# Shaping a nanobody against ComFB

A phenylalanine sits among glutamates on a helix of the competence protein ComFB from Alteromonadaceae, offering an oily ring in acidic surroundings. What should a 116-residue nanobody bring to such a target? All structures and binding outcomes here are computed predictions, not laboratory measurements.

Target sequence: MRLSEEIHNFTEFLLGEQIHALEIHKRCDLDTLQDLCCLVLNRLPPRYIRHDVDVLSAISDAEREQLVEKTKVAIEESLKFLEQDRRQAPRD

Starting nanobody: QLQLVESGGGLVQAGGSLRLSCTASGSGYEMGWFRQGPGKEREFVAYISPSGYYTYYADSVKGRFTISRDNAKNTLYLQMNSLKSEDTAVYYCAAGKYLFGKNGVWGKGTRVTVSS

This is the structural model for those sequences.
């Protein structure tokens, strides 16, 4: 059994929520969206949790607010990087 | 101020289904359902993220209950299937910027009674 099926990165949860709330998945092709997710997750500290009420409730409002803000900034910076990188990439 | 109004509770036979609703006076909240059975502490039932994309369930209800939301109507739902007598409780809608945060708001609750 894979451990990842029972343990989740809370920052991945925040990223997914922001992507859907801001409809980023409708503005990016799949490759760009995956590149975005990798860039964002590599810039954020991981916060592993199990999805149950005891673990989910252990994250304080202050920590959640901080992680939400860090995630928003990471998304903005990563989108900017990807647009600049794609503009400079060799054309086929 | 955020206000929550539950509806849909009632008496149902074991094995039956019931759908609870909760209308919120605002949008953008984490939402969920909690319940308190006779002589028991209030317990978590289900969570849904503000976008509706993520859901979580207590182990005791997984596979039988489905939480959903309609953000155009600011309405939260709980579809309860395969009901058991241990599901008898007052069900509370909850919402907040963070569901488990200090600024969370609760509804008055709606009673669900499951008869054998």
């Amino acid at each position: 059994m894979r451990l990842s099926e029972e343990i989740h990165n809370f920052t991945e949860f925040l990223l997914g929520e922001q992507i859907h709330a801001l409809e980023i998945h409708k503005r990016c092709d799949l490759d760009t969206l995956q590149d975005l997710c990798c860039l964002v997750l590599n810039r954020l500290p991981p916060r592993y949790i199990r999805h149950d009420v005891d673990v989910l409730s252990a994250i304080s409002d202050a920590e959640r607010e901080q992680l939400v803000e860090k995630t928003k900034v990471a998304i903005e910076e990563s989108l900017k990087f990807l647009e600049q990188d794609r503009r400079q990439a060799p054309r086929d | 101020q955020l206000q929550l109004v539950e509806s849909g509770g009632g008496l149902v036979q074991a094995g039956g289904s019931l759908r609870l609703s909760c209308t919120a006076s605002g949008s953008g909240y984490e939402m969920g359902w909690f319940r308190q059975g006779p002589g028991k502490e209030r317990e978590f039932v289900a969570y849904i993220s503000p976008s509706g994309y993520y859901t979580y369930y207590a182990d005791s209800v997984k596979g039988r209950f489905t939480i959903s939301r309609d953000n155009a109507k600011n309405t939260l739902y709980l579809q309860m299937n395969s009901l058991k007598s241990e599901d008898t409780a007052v069900y509370y809608c909850a919402a907040g910027k963070y569901l488990f945060g200090k600024n969370g708001v609760w509804g008055k609750g709606t009673r669900v009674t499951v008869s054998s």

Residues are numbered sequentially along each chain, not by an antibody scheme. That phenylalanine is target Phe13, and its helix also carries Gly16, Glu17 and His20. Elsewhere the target presents hydrophobic Val53 and Leu56, then charged Asp61, Arg64 and Glu65. Every substitution is made in the nanobody, and each variant is built on the running best, initially the starting design.

## The two charged patches

Problem: Ser51 changes to Val and Gly101 to Asn. Ser51 hydrogen-bonds to target Glu17 through both backbone and side chain, while Gly101 grazes target Asp61. Is this variant predicted to be the better binder?

Solution: No, it is predicted to be worse, and it cannot be placed reliably on the target. Valine lacks a hydroxyl for Glu17, which may matter, but either substitution could be responsible.

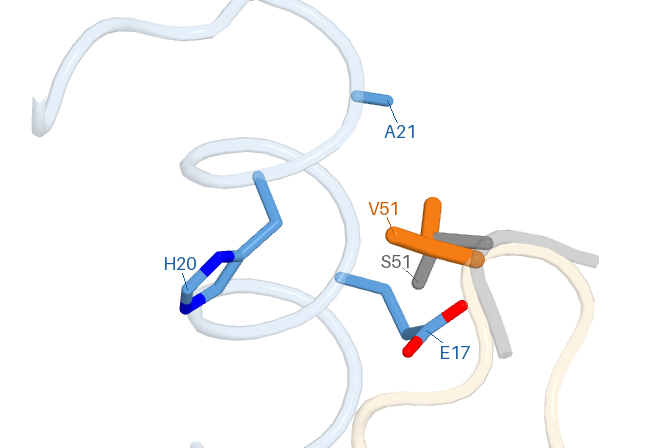
Ser51 to Val near target Glu17, His20 and Ala21, with the old side chain gray, the new one orange and target residues blue. In every panel, a dashed line is a polar contact in that particular model; the text counts only contacts that most of the models share.

Problem: Tyr98, which lies against target Asp61 and Arg64 and hydrogen-bonds to Glu65, changes to Asp. Compared with the running best, has predicted binding improved?

Solution: No, it has declined, and the binding geometry is uncertain. Aspartate gives up the broad ring and probably brings negative charge too near the target's acidic side chains.

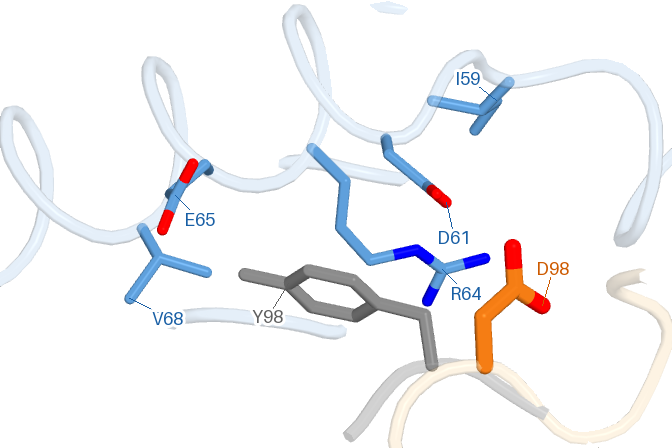
Tyr98 to Asp beside target Asp61, Arg64 and Glu65.

Problem: Tyr54 rests on target Phe13, Gly16 and Glu17. What is the predicted effect of Tyr54 to Asp on binding?

Solution: Negative. No dependable complex emerges. Glycine leaves a bare stretch of helix that a ring can cover, whereas aspartate likely covers little and repels target Glu17.

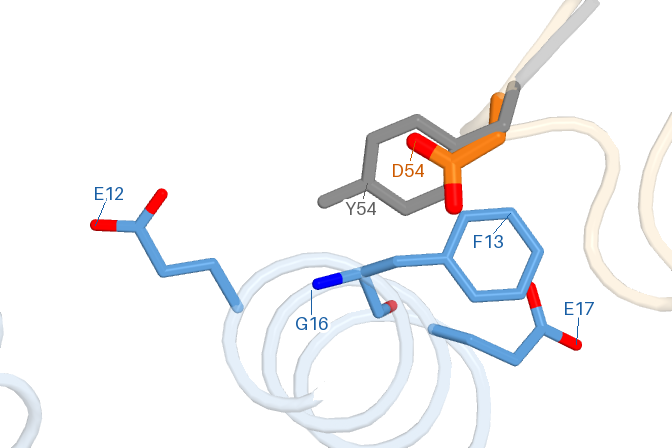
Tyr54 to Asp beside target Glu12, Phe13, Gly16 and Glu17.

Problem: Ser49 touches target Phe13 and hydrogen-bonds to Glu17. In what direction, if any, does Ser49 to Lys move predicted binding?

Solution: Downward, with the nanobody's placement in doubt. A positive charge near glutamate looks attractive, but there may be no room for so long a side chain. The starting design remains the running best.

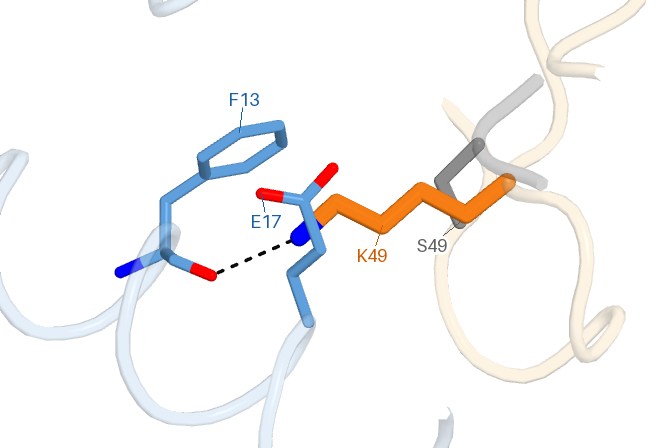
Ser49 to Lys beside target Phe13 and Glu17.

Problem: Pro50 only brushes target Glu17. Is the Pro50 to Ala variant predicted to be the better binder?

Solution: Yes, it is predicted to be better, and it becomes the running best. The backbone of Ala50 now hydrogen-bonds to Glu17. Proline has no amide hydrogen to donate, so the gain plausibly comes from offering the carboxylate another donor.

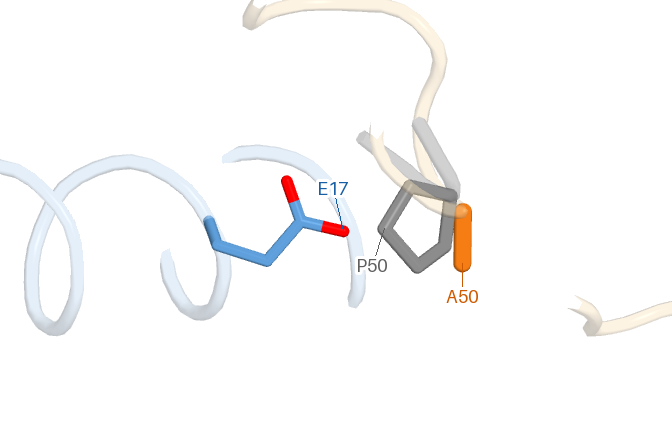
Pro50 to Ala beside target Glu17.

Problem: Ser51, which now touches target His20 as well as bonding to Glu17, changes to Asn. Does this version improve on the running best in predicted binding?

Solution: No, it declines sharply, leaving no trustworthy arrangement to inspect. Asparagine can donate hydrogen bonds too, but its greater length probably fits poorly where serine's hydroxyl meets Glu17.

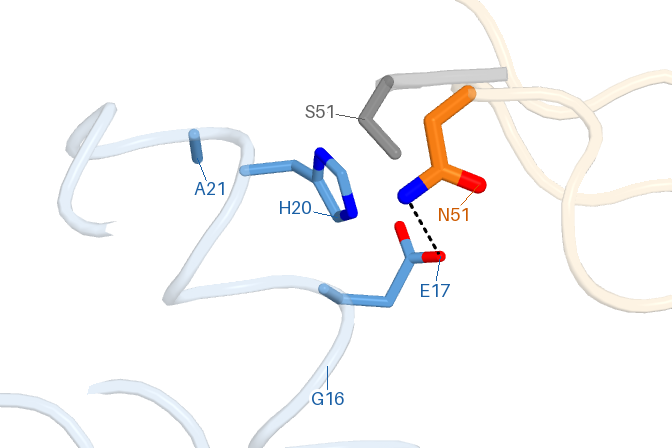
Ser51 to Asn near target Gly16, Glu17, His20 and Ala21.

## The aromatic contacts and the salt bridge to target Arg64

Problem: Tyr98 lies across target Asp61, Arg64 and Glu65. What is the expected effect of Tyr98 to Leu on binding?

Solution: Strongly negative, and the docking becomes uncertain. Leucine adds no charge, so repulsion cannot explain both substitutions at this position. A flat ring with a polar tip seems to suit this charged surface better than a branched hydrocarbon.

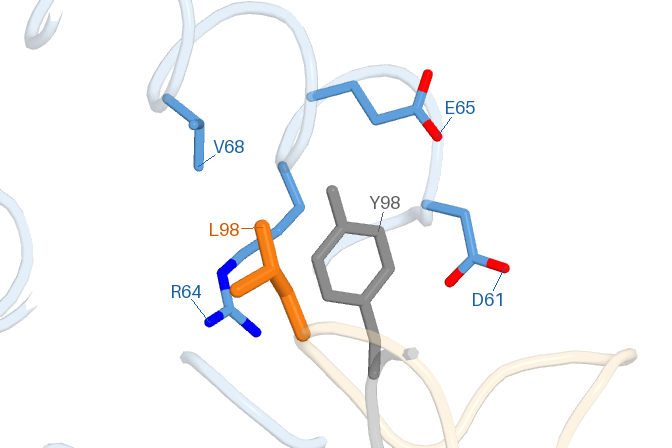
Tyr98 to Leu, laid onto the earlier design's pose, near target Asp61, Arg64 and Glu65.

Problem: Phe100 nestles against target Val53, Leu56 and Ser57. Which way, if at all, does Phe100 to Val move modelled binding?

Solution: Far downward, with no well-defined complex. Valine is hydrophobic too, but it is probably too short to reach across this patch.

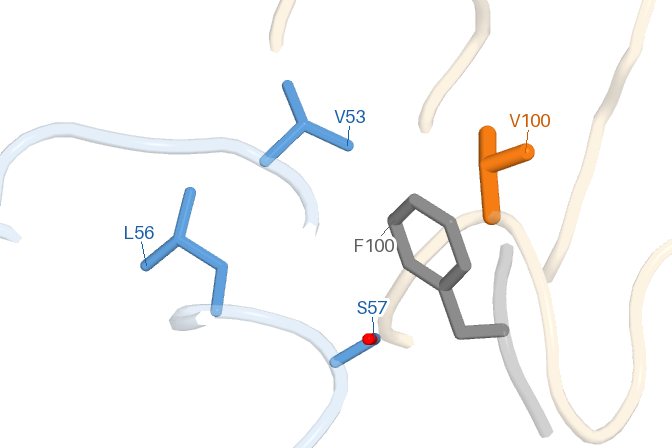
Phe100 to Val beside target Val53, Leu56 and Ser57.

Problem: Tyr54 changes to Asn and Gly104 to Arg. Tyr54 covers target Phe13, Gly16 and Glu17 and hydrogen-bonds to the Glu12 backbone, while Gly104 has no consistent target contact. Is this variant predicted to bind better?

Solution: Yes, and both substitutions join Ala50 in the running best. Asn54 touches target Phe13 and hydrogen-bonds to its backbone, and nanobody Tyr53 settles against target Gly16. Arg104 finds no lasting partner on the target. This comparison alone cannot assign the credit to either substitution.

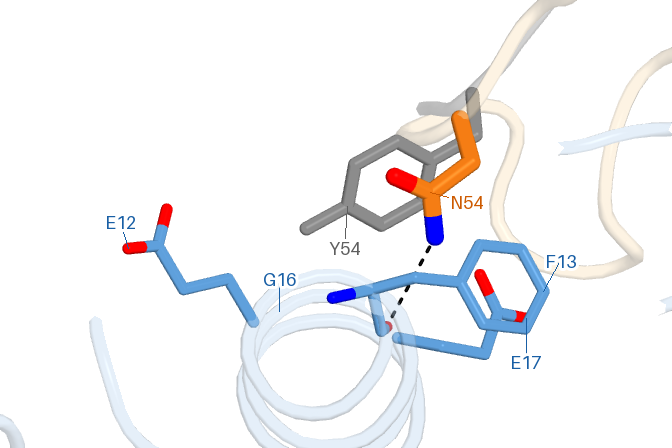
Tyr54 to Asn beside target Glu12, Phe13, Gly16 and Glu17.

Problem: Glu30 forms a salt bridge with target Arg64. Against the running best, does Glu30 to Arg improve predicted binding?

Solution: No, it falls steeply, and the nanobody's position is unresolved. The likely reason is that reversing the charge turns an attraction into repulsion between arginines.

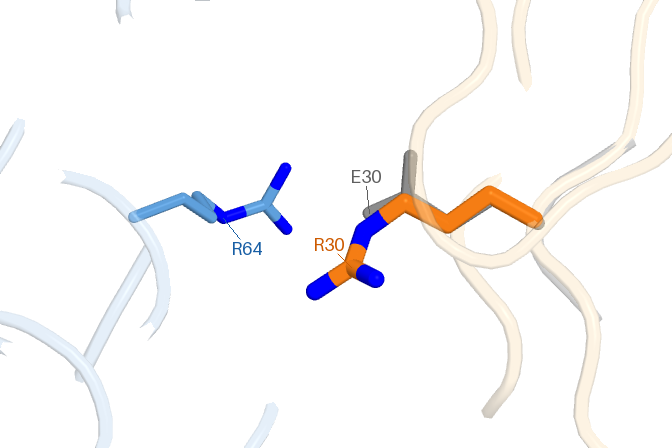
Glu30 to Arg, laid onto the earlier design's pose, near target Arg64.

Problem: Tyr98 changes to His and Phe100 to Ile. Tyr98 contacts target Asp61 and Arg64 and hydrogen-bonds to Glu65, while Phe100 covers target Val53, Leu56 and Ser57. What is the predicted effect on binding?

Solution: Strongly negative. His98 touches and hydrogen-bonds to target Arg64 but loses Asp61 and Glu65. Ile100 makes no persistent contact, and nanobody Tyr56 loses a hydrogen bond to target Asp52. Both smaller side chains appear to cover too little, though their shares of the loss cannot be separated.

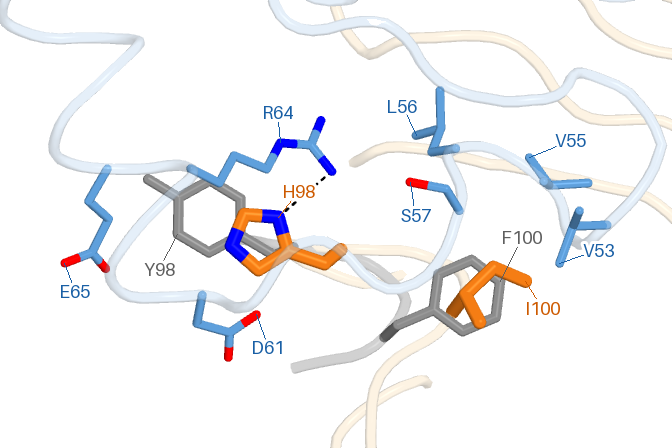
Tyr98 to His and Phe100 to Ile near target Val53, Leu56, Ser57, Asp61, Arg64 and Glu65.

## The loop around target Glu17

Problem: Ser51 still bonds to target Glu17 through backbone and side chain and touches His20. In what direction, if any, does Ser51 to Tyr move predicted binding?

Solution: Downward. Tyr51 lies on target His20 and Ala21 but makes no bond to Glu17, and nanobody Ala50 loses its own. Nanobody Asn54 shifts its hydrogen bond from the target's Phe13 backbone to Glu17. The new contacts apparently fail to repay the loop's disrupted hold on the glutamate.

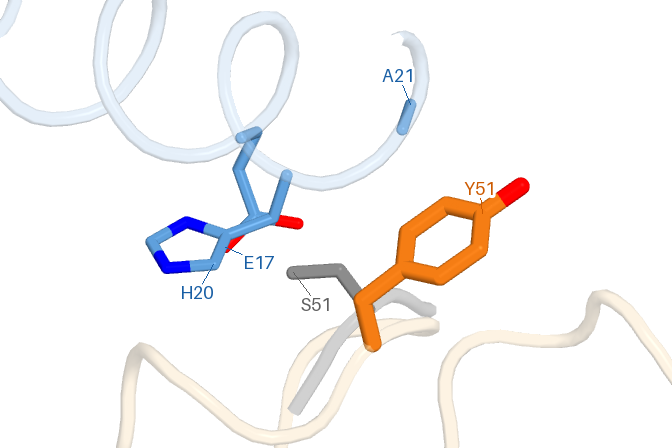
Ser51 to Tyr beside target Glu17, His20 and Ala21.

Problem: Ser51, with those same contacts to target Glu17 and His20, changes to Asn, this time with Asn54 and Arg104 in the nanobody. Is this variant predicted to be the better binder?

Solution: No, it is predicted to be worse. Asn51 merely skims target Glu17, His20 and Ala21. Nanobody Ala50 again loses its bond, and Asn54 trades its bond to the target's Phe13 backbone for bonding and packing with Glu17. Serine's small size and hydroxyl together seem to keep this loop seated.

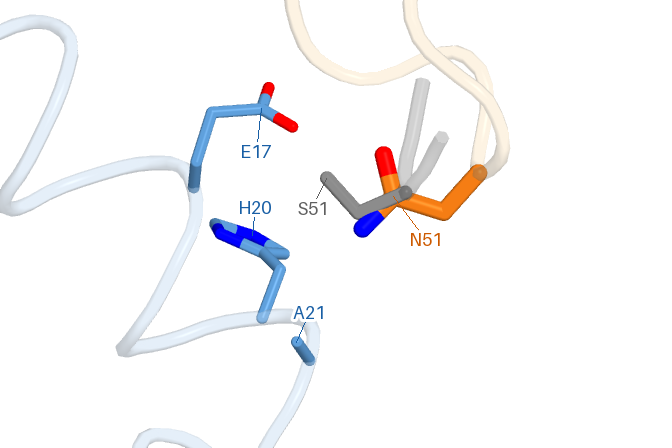
Ser51 to Asn beside target Glu17, His20 and Ala21.

Problem: Asn54 touches target Phe13 and bonds to its backbone. Compared with the running best, does Asn54 to Tyr improve predicted binding?

Solution: Yes, it improves, and Tyr54 is carried forward. The ring again covers target Phe13, Gly16 and Glu17 and the bond to the Glu12 backbone returns. That apparently outweighs nanobody Tyr53 leaving target Gly16 and His20, and nanobody Tyr56 leaving target Phe13.

This variant differs from the earlier Pro50 to Ala design only by Arg104, yet stands above it. The gain from the paired substitutions therefore points to Gly104 to Arg, although the contacts do not explain why.

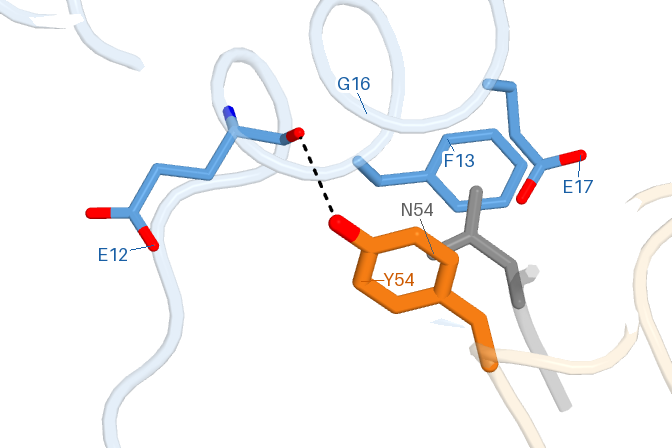
Asn54 to Tyr beside target Glu12, Phe13, Gly16 and Glu17.

Problem: Ala50 bonds to target Glu17 through its backbone. What is the predicted effect of Ala50 to Arg on binding?

Solution: Neutral, so Ala50 stays. Arg50 keeps the backbone bond and adds no salt bridge, while nanobody Tyr53 and Tyr56 regain contact with target His20 and Phe13, respectively. This supports the idea that the backbone amide matters more here than the side chain.

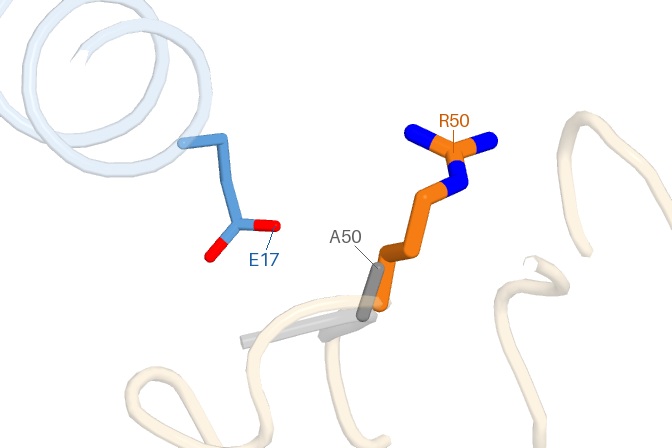
Ala50 to Arg beside target Glu17.

Problem: Ser49 sits against target Glu17 and hydrogen-bonds to it. Which way, if at all, does Ser49 to Arg move expected binding?

Solution: Far downward, with no credible placement on the target. As with lysine, crowding probably overwhelms any benefit from opposite charges.

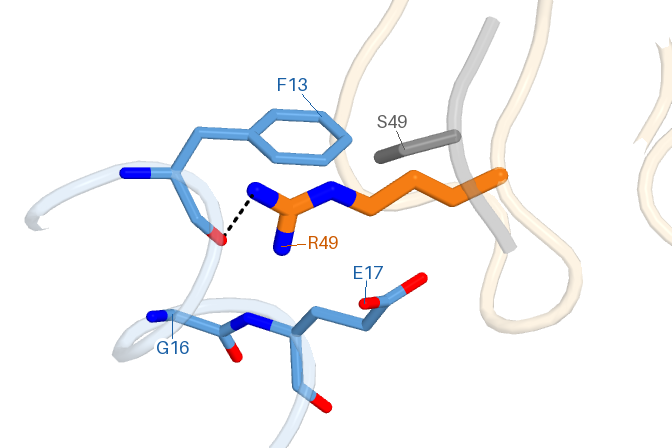
Ser49 to Arg near target Phe13, Gly16 and Glu17.

## The surfaces at target Leu56 and Phe13

Problem: Nanobody Tyr56 hydrogen-bonds to target Asp52 and presses against Asp52 and Leu56. Is the Tyr56 to Phe variant predicted to be the better binder?

Solution: Yes, and it becomes the running best. Phe56 gives up the hydrogen bond, keeps the packing and adds target Val53, which nanobody Phe100 no longer touches. A hydroxyl must shed water to enter an interface, and on this largely hydrophobic patch its bond may not repay that cost.

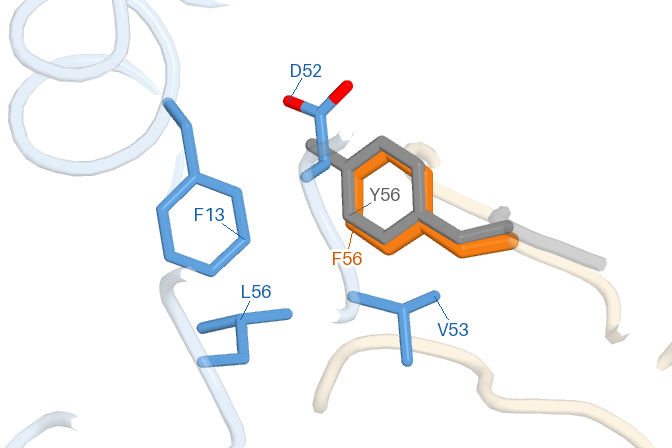
Tyr56 to Phe near target Phe13, Asp52, Val53 and Leu56.

Problem: Tyr54, resting on target Phe13, Gly16 and Glu17, changes to Asn, now on its own. Has predicted binding improved over the running best?

Solution: No, it has declined, so Tyr54 stays. Asn54 touches target Phe13 and bonds to its backbone and to Glu17, while nanobody Tyr53 gains target Gly16 and nanobody Phe100 regains target Val53. However, nanobody Ala50 and Ser51 lose their backbone bonds to Glu17, and Ser51 leaves target His20. The new contacts seem a poor exchange for the ring and those bonds.

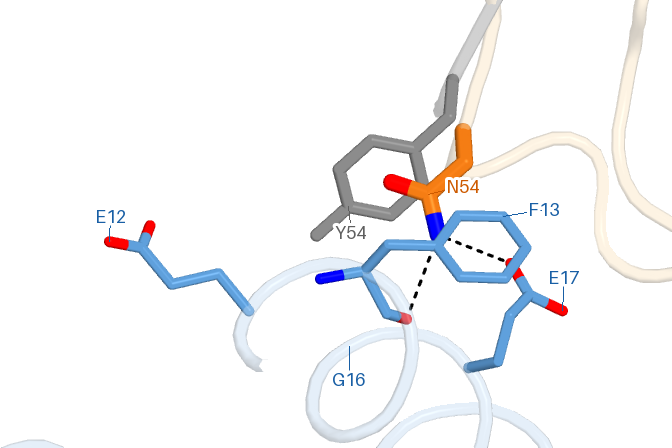
Tyr54 to Asn near target Glu12, Phe13, Gly16 and Glu17.

## The whole interface

The overall best design carries Pro50 to Ala, Tyr56 to Phe and Gly104 to Arg. It is predicted to bind far better than the start, and its interface is modelled with confidence.

Final nanobody: QLQLVESGGGLVQAGGSLRLSCTASGSGYEMGWFRQGPGKEREFVAYISASGYYTFYADSVKGRFTISRDNAKNTLYLQMNSLKSEDTAVYYCAAGKYLFGKNRVWGKGTRVTVSS

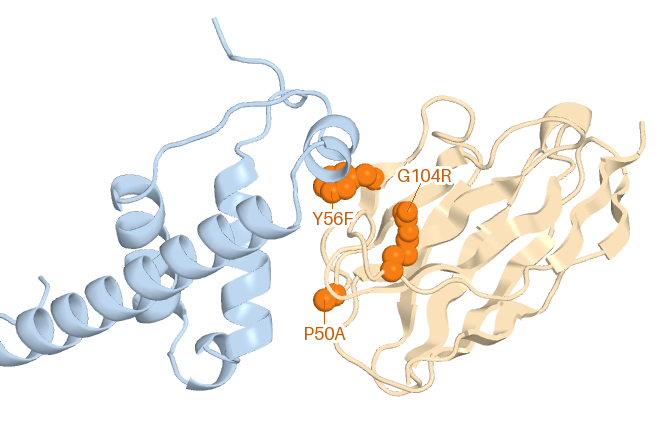
The final complex, with the target pale blue, the nanobody pale orange and side chains that differ from the start as orange spheres.

What does ComFB want from a binder? Around target Glu17, the predictions favor compact hydrogen-bond donors: serines at nanobody positions 49 and 51, with a free backbone amide at 50. They also favor broad aromatic side chains, with Tyr54 over target Phe13 and Gly16, Phe56 and Phe100 around target Leu56, and Tyr98 across target Asp61, Arg64 and Glu65.

Among charged residues, they favor Glu30 opposite target Arg64, and Arg104 for reasons the contacts leave open. Nanobody Phe44 and Tyr47 add packing and Lys97 pairs with target Glu65, though no variant tests them.

The predictions argue against larger side chains at nanobody positions 49 and 51, proline at 50, smaller replacements for the rings at 54, 98 and 100, and a positive charge at 30. An acidic target residue does not always call for lysine or arginine: at Glu17, the favored partner is a close-fitting loop of hydroxyls and backbone amides.